Engineer: The target is an IrrE N-terminal-like domain-containing protein from Microbacteriaceae: MGTYDPYEHAAQLGINVVHRPIRTANGFWYPDHNLIVIRSGMRAVHDRSALAHEIGHAVLGHRDDRPKHETQADRYAALHLIDDDDVARVCAWTQDSAKIAAELGVSGKLWRVWANVRRQQGGDLDQGVA

The starting binder is a nanobody, numbered sequentially rather than by an antibody scheme: QVQLVESGGGLVQAEGSLRLSCLVSGDVNAPYPEGWYRQAPGKQREFVARIGVGGSTKYADSVRGRFTISKDNSKKTLYLQMGSLQPEDTAVYYCRLIYVIVYWGQGTQVTVSS

Folding the sequences together gives this model.
């Protein structure tokens, strides 16, 4: 069971979060207003993932959506939402990416981001538990 | 550049106590180190303790009840209070920071003599 709640985190940072029926993205970070806007009506897994991504932008001081900033926000979200102990538990019984993402409660995109970051840093699911 | 600096290790007798500290330095905005890991000679690095944003904690079974993880938000410092130490706790202890990649400290040696 993970230890990260992005709504609790936003509150601790003093960031305002609102839900709106936006259509062009799952969320936006507005630094000049200290505001995150999340697309309303998403399932919980996508809502959590979008909020963690926007928090990444806020914590990293991003002021635009250039590809580097999007990549960093995705990495931030994945590493905070995904608990290494939960990965070890889920991967013990399945290798199906869709099942893994569902069990971890994150988007498939963020699961792939997590796996990529951990592989690049020499992570090995068989050799260590974080 | 982000650096994690562990301190507080040393030599201690069995049943003794130590307190480890981990400080983040560099230009990283508002993050905390969140976990402690350890590596004994000839073994893989293993999880010891983790603390979440809201203060919830998780411990390895081998240390539950003996070790306490905590943080001081004002000092951006992570602590590990280790009590009832045993020779099998001998290891290099590392703190970890999750940010856009995983950062590790240099480690601090804990040696427990019988």
């Amino acid at each position: 069971m993970g230890t990260y709640d992005p709504y609790e985190h936003a509150a601790q940072l003093g960031i305002n979060v609102v839900h709106r029926p936006i259509r062009t993205a799952n969320g936006f970070w507005y630094p000049d207003h200290n505001l995150i806007v999340i697309r309303s009506g998403m399932r919980a897994v996508h809502d959590r993932s979008a909020l963690a991504h926007e928090i990444g932008h806020a914590v990293l001081g991003h002021r635009d959506d250039r590809p580097k900033h999007e990549t960093q926000a995705d990495r931030y979200a994945a590493l905070h939402l995904i608990d290494d102990d939960d990965v070890a538990r889920v991967c013990a019984w399945t290798q199906d990416s869709a099942k893994i993402a569902a069990e971890l409660g994150v988007s498939g995109k963020l699961w792939r981001v997590w796996a990529n970051v951990r592989r690049q840093q020499g992570g090995d699911l068989d050799q260590g538990v974080a | 550049q982000v650096q994690l600096v562990e301190s507080g290790g040393g030599l201690v007798q069995a049943e003794g106590s130590l307190r480890l500290s981990c400080l983040v330095s560099g230009d990283v905005n508002a993050p905390y180190p969140e976990g402690w890991y350890r590596q004994a000679p000839g073994k893989q690095r293993e999880f010891v303790a983790r603390i979440g944003v809201g203060g919830s904690t998780k411990y390895a079974d081998s240390v539950r009840g003996r070790f306490t993880i905590s943080k001081d938000n004002s000092k951006k410092t992570l602590y590990l209070q280790m009590g009832s130490l045993q020779p099998e706790d001998t290891a290099v202890y590392y703190c970890r920071l999750i940010y856009v990649i995983v950062y590790w400290g240099q480690g601090t040696q804990v040696t427990v003599s019988s």

How does it sit?

Analyst: Every structure and binding outcome here is a computed prediction, not a measurement. In the binder's CDR3, Ile98, Tyr99 and Val100 cover a helical target patch including Leu60, Tyr76 and Leu79. Binder Arg50, Lys58 and Arg96 pair with the target's acidic run, Asp83 to Asp85. In CDR1, Asn29 hydrogen-bonds to the backbone of target Val59.

Engineer: In CDR3, Ile101 rests against target Gln121, and Val102 makes a backbone hydrogen bond to it. Does I101S with V102E tend to improve or spoil binding?

Analyst: It is predicted to spoil it badly. No reliable pose emerges, so contacts cannot show which edit is responsible.

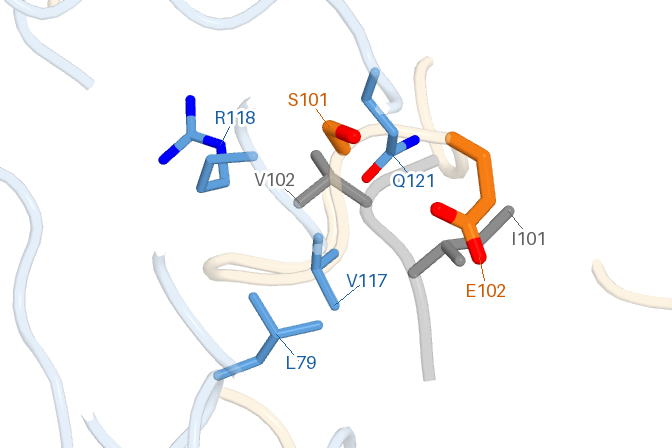
I101S and V102E overlaid on the earlier pose near target Arg118 and Gln121, with old side chains gray, new ones orange and target residues blue. Only one of the repeated predictions is pictured each time, with dashes for its possible hydrogen bonds; only those that persist from model to model count as bonds in the text.

Engineer: Binder Lys58 pairs with target Asp85, Ile98 touches Leu79 and His80, and Tyr99 covers Val59, Leu60 and Tyr76. Would K58R, I98L and Y99H make a stronger or weaker candidate?

Analyst: Neither; it seems equivalent in the model, so the start remains the current lead. Arg58 pairs with target Asp83, Leu98 keeps the packing and adds a backbone hydrogen bond to His80, and His99 only grazes the patch. Gains and losses may cancel.

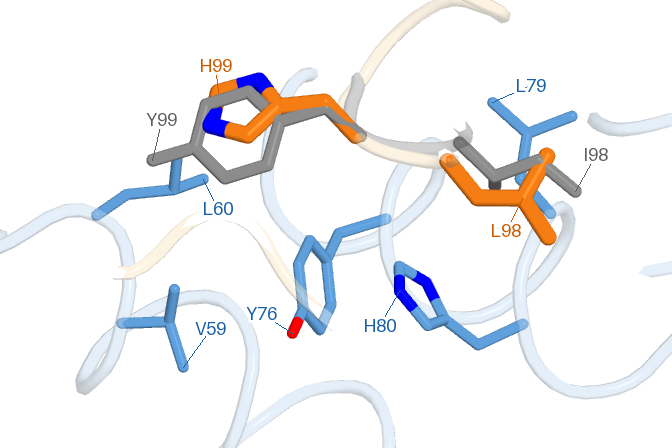
Y99H and I98L beside target Leu60, Tyr76, Leu79 and His80.

Engineer: Binder Arg96 forms a salt bridge with target Asp84, and Ile101 touches Gln121. Is R96V with I101L a gain, a loss or neutral?

Analyst: A large predicted loss, with no dependable pose. Valine cannot pair with aspartate, a plausible cause, though neither edit is isolated.

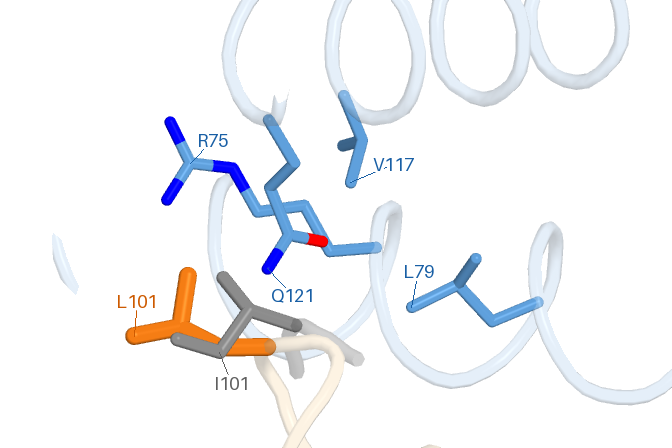
I101L overlaid on the earlier pose near target Arg75 and Gln121.

Engineer: Back at the two binder residues touching target Gln121, would I101T with V102E bind more weakly or strongly than the current lead?

Analyst: Much more weakly, the prediction says, and its placement is uncertain. Both designs containing V102E fare badly, which casts suspicion on the glutamate, but both also replace Ile101.

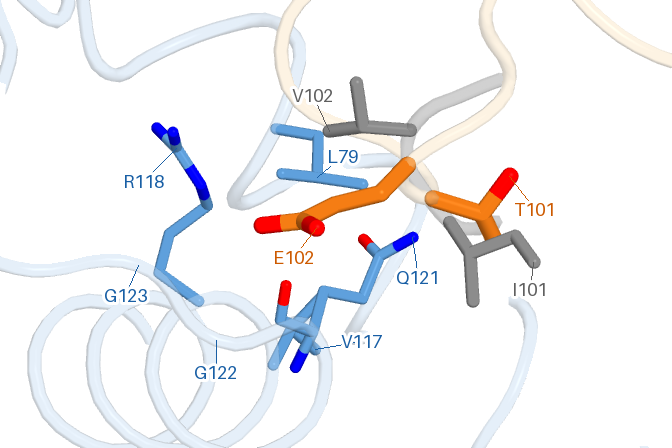
I101T and V102E overlaid on the earlier pose near target Val117, Arg118 and Gln121.

Engineer: Binder Arg50 pairs with target Asp83 and Asp85, Gly54 skims Glu8 and Gln12, and Tyr99 covers the helical patch. Do R50M, G54D and Y99M improve or spoil binding?

Analyst: They are expected to spoil it severely, leaving no credible pose. Losing a positive charge and adding a negative one probably suits this acidic surface poorly, and the missing aromatic ring may also matter.

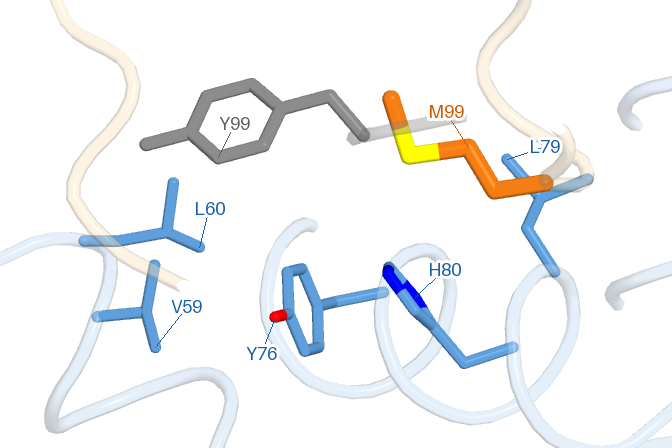
Y99M overlaid on the earlier pose near target Val59, Leu60 and Tyr76.

Engineer: Binder Val53 touches target Tyr4 and His9, with a backbone hydrogen bond to Gln12. Gly54 lies near target Glu8, and Val100 meets Leu60 and Gln72. Do V53T, G54Q and V100S give a stronger or weaker candidate?

Analyst: Far weaker, by prediction, without a trustworthy pose. Making both valines polar may sacrifice useful hydrophobic packing.

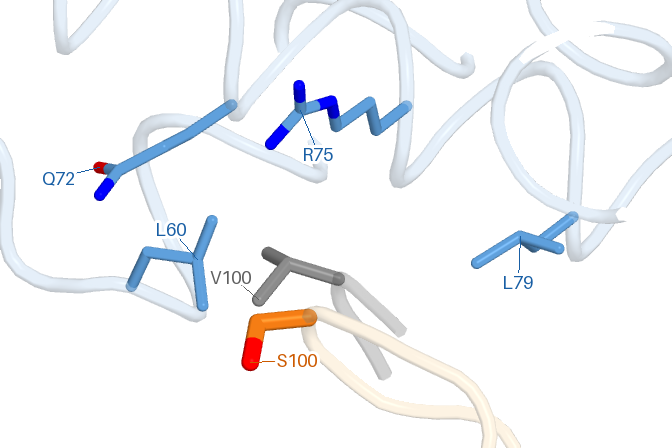
V100S beside target Leu60, Gln72, Arg75 and Leu79.

Engineer: Binder Pro31, in CDR1, has no steady contact, Gly54 skims target Glu8 and Gln12, and Ile101 touches Gln121. How would you label P31E, G54I and I101D: gain, loss or neutral?

Analyst: A predicted gain, and this becomes the current lead. The pose shifts, and Tyr99 leaves target Val59. Glu31 lies against target Val59 and Tyr76 and hydrogen-bonds to Tyr76 and His80. Ile54 meets target Glu8, while Asp101 pairs with target Arg75 and hydrogen-bonds to Gln121. Added packing and matched charges probably help, but no edit earns sole credit.

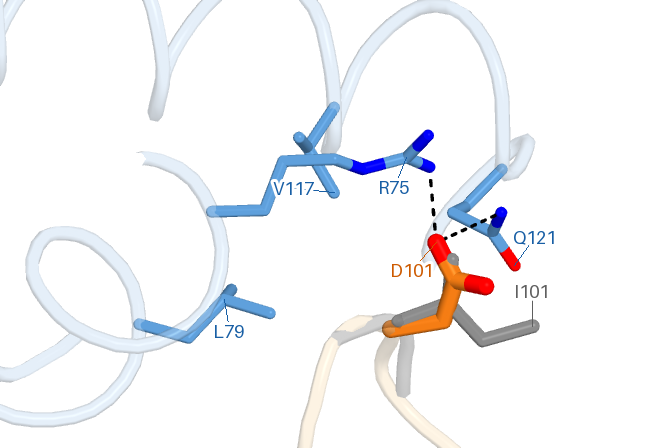
I101D beside target Arg75, Leu79, Val117 and Gln121.

Engineer: Binder Val53 now touches target Tyr4 and His9, and Ile98 touches Leu79. Would V53P with I98T bind more weakly or strongly?

Analyst: More weakly, according to the model. Pro53 keeps both partners, Thr98 adds packing and a backbone hydrogen bond with target His80, and CDR2 gains contacts. These do not explain the decline; proline might strain the loop.

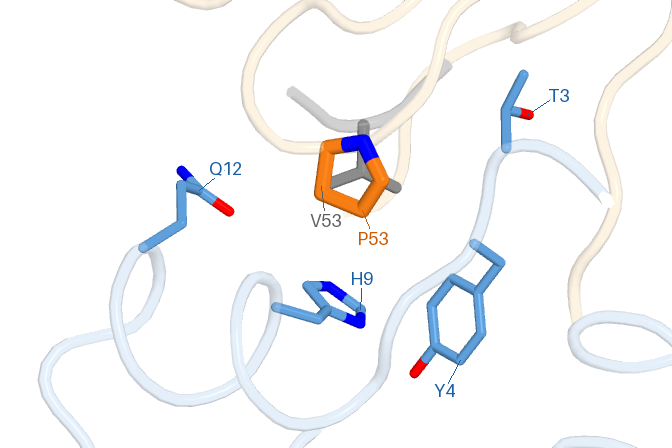
V53P beside target Tyr4, His9 and Gln12.

Engineer: Binder Glu31 hydrogen-bonds to target Tyr76 and His80, Ile54 touches Glu8, and Arg96 pairs with Asp84. Do E31Q, I54V and R96Y help or harm binding?

Analyst: The predicted harm is large, and no pose is convincing. Losing the Arg96 salt bridge is again a suspect, though the other edits may contribute.

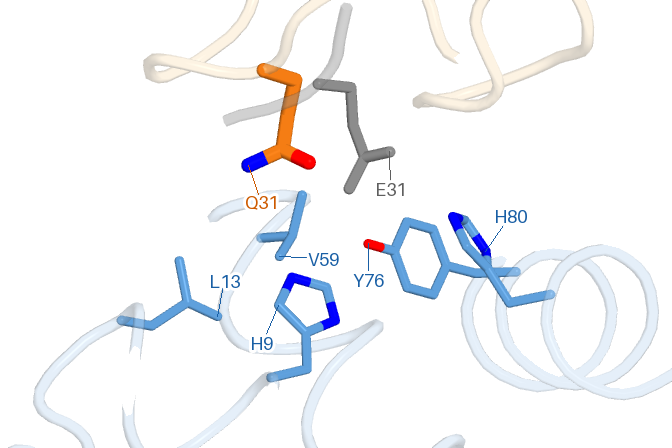
E31Q beside target His9, Val59, Tyr76 and His80.

Engineer: Binder Pro33, in CDR1, lacks a steady partner, and Ile98 rests on target Leu79. Is P33S with I98T a stronger or weaker candidate?

Analyst: Stronger, it seems from the prediction, and both edits join the current lead. Ser33 brushes target His80, while Thr98 keeps Leu79 and adds a backbone hydrogen bond to His80. Glu31 gains a hydrogen bond to target His9 and packing against Leu13, now holding Tyr76 only by a backbone bond. Arg50 loses target Asp85. Since I98T also appears in a poorer design, removing the proline may be what lets CDR1 settle.

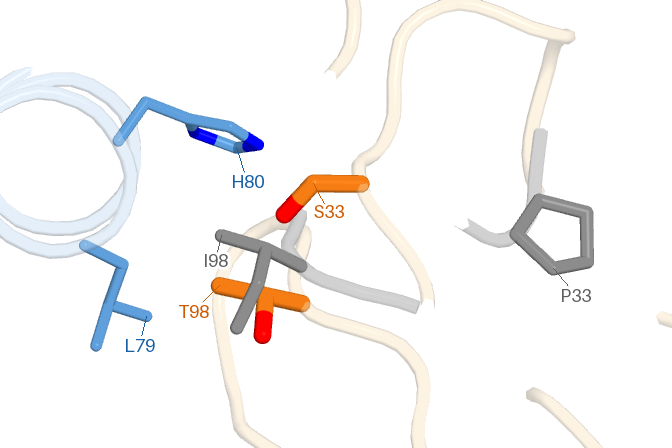
I98T and P33S beside target Leu79 and His80.

Engineer: Glu31 and Thr98 hold those contacts, and binder Val53 touches target Tyr4, His9 and His80. Are E31G, V53P and T98V a gain, a loss or neutral?

Analyst: A computed loss. Pro53 keeps its partners, but Gly31 retains only the backbone bond to target Tyr76, and Val98 only the Leu79 contact. Asn29 loses its hydrogen bond, although Val100 gains target Gln72. Removing the glutamate side chain plausibly loosens CDR1.

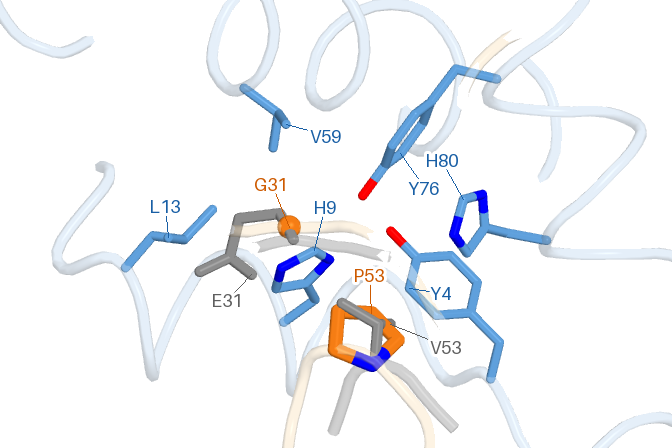
V53P and E31G beside target Tyr4, His9, Leu13 and Tyr76.

Engineer: Binder Ser33 brushes target His80, and Tyr99 covers Leu60 and Tyr76. Would S33D with Y99E bind more weakly or strongly than the current lead?

Analyst: Far more weakly, in the model. Asp33 meets target His80, but Glu99 hardly engages the patch. Despite new contacts elsewhere, Glu31 loses target Leu13 and Ile54 loses Tyr4. A carboxylate is probably a poor substitute for a ring on this largely hydrophobic surface.

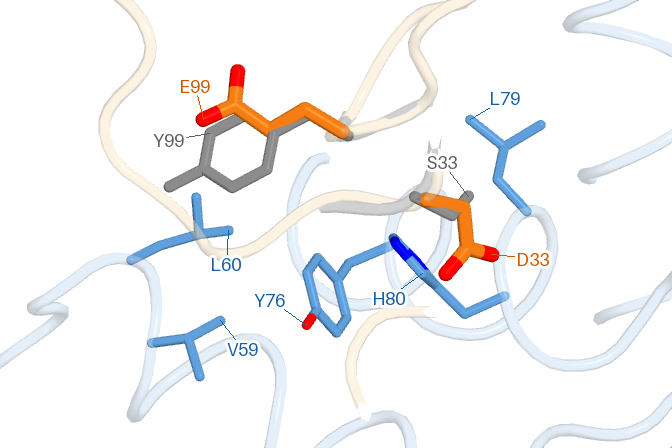
Y99E and S33D beside target Leu60, Tyr76 and His80.

Engineer: Binder Ser56 grazes target Thr3, Arg96 pairs with Asp84 near the like-charged Arg118, and Val102 holds Gln121. Do S56Y, R96T and V102I improve or spoil binding?

Analyst: They are predicted to spoil it greatly. The pose shifts and Tyr56 hydrogen-bonds to target Glu8, but Thr96 has no steady partner. Ile102 scarcely reaches target Gln121, and Asp101 loses its bond there. The new bond apparently cannot offset those losses.

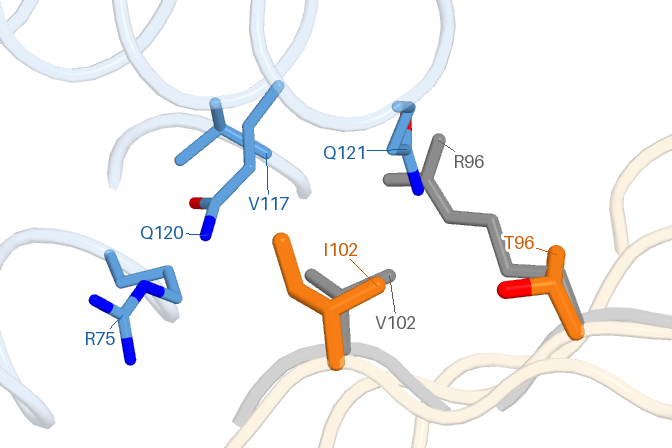
V102I and R96T near target Arg75 and Gln121, with the old binder overlaid on the new pose.

Engineer: Binder Arg96 pairs with target Asp84, and Asp101 engages Arg75 and Gln121. Is R96V with D101E a stronger or weaker candidate?

Analyst: Much weaker, by prediction, with no reliable pose. D101E preserves the charge, and every design replacing Arg96 fares badly, which points toward the arginine, although it never changes alone.

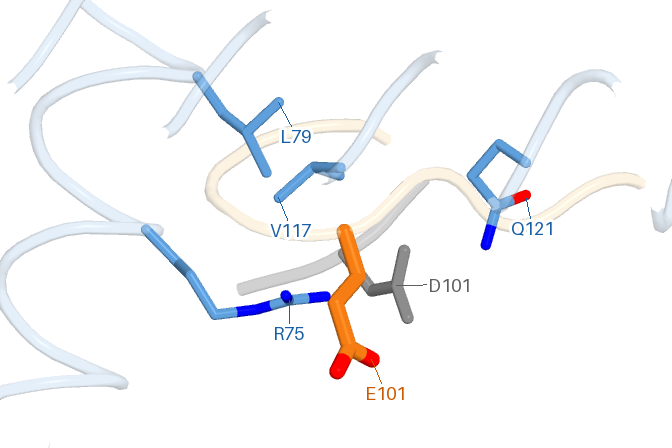
D101E overlaid on the earlier pose near target Arg75 and Gln121.

Engineer: Binder Ile54 now touches target Tyr4, Asp5, Glu8, His9 and Gln12, while Thr98 holds Leu79 and His80. Is I54G with T98V a gain, a loss or neutral?

Analyst: A predicted loss. Val98 preserves threonine's contacts, but Gly54 merely skims target Gln12, and Val53 loses target Tyr4 and His80. The missing isoleucine bulk is the likelier cause.

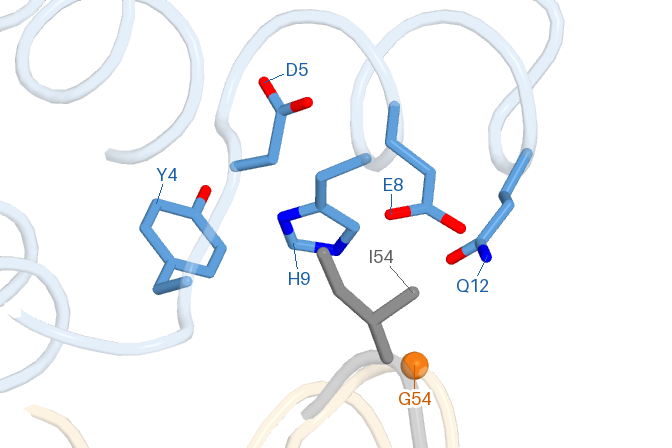
I54G beside target Tyr4, Asp5, Glu8, His9 and Gln12.

Engineer: Which design is best overall?

Analyst: The one carrying P31E, P33S, G54I, I98T and I101D, predicted to bind far better than the start, with a confidently modelled interface: QVQLVESGGGLVQAEGSLRLSCLVSGDVNAEYSEGWYRQAPGKQREFVARIGVIGSTKYADSVRGRFTISKDNSKKTLYLQMGSLQPEDTAVYYCRLTYVDVYWGQGTQVTVSS

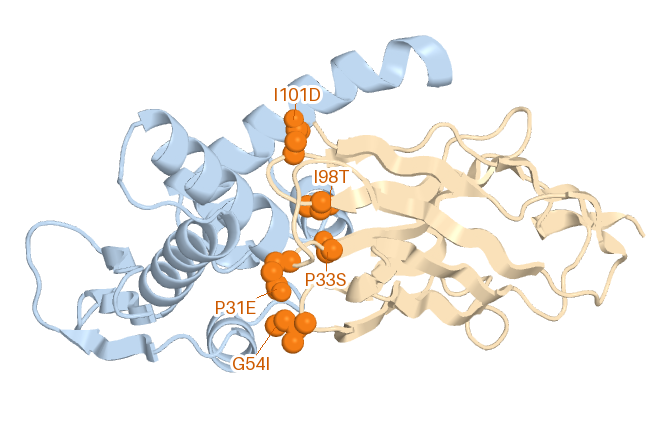
The final complex, with the target pale blue, the binder pale orange and side chains that differ from the start as orange spheres.

Engineer: What does this target want from a binder?

Analyst: The predictions favor positive side chains at binder positions 50, 58 and especially 96, facing target Asp83 to Asp85, and aspartate at 101 for target Arg75 and Gln121. They favor hydrophobic Val53 and Ile54 against the target's N-terminal region, Tyr99 and Val100 around target Leu60, and Val102 against Gln121. Binder Glu31 supplies reach and hydrogen bonding, with small polar Ser33 and Thr98 near target His80.

Because the edits come in groups, individual preferences are inferences. The predictions argue against removing binder Arg96, putting proline at 53, cutting 31 or 54 down to glycine, or placing glutamate at 99 or 102.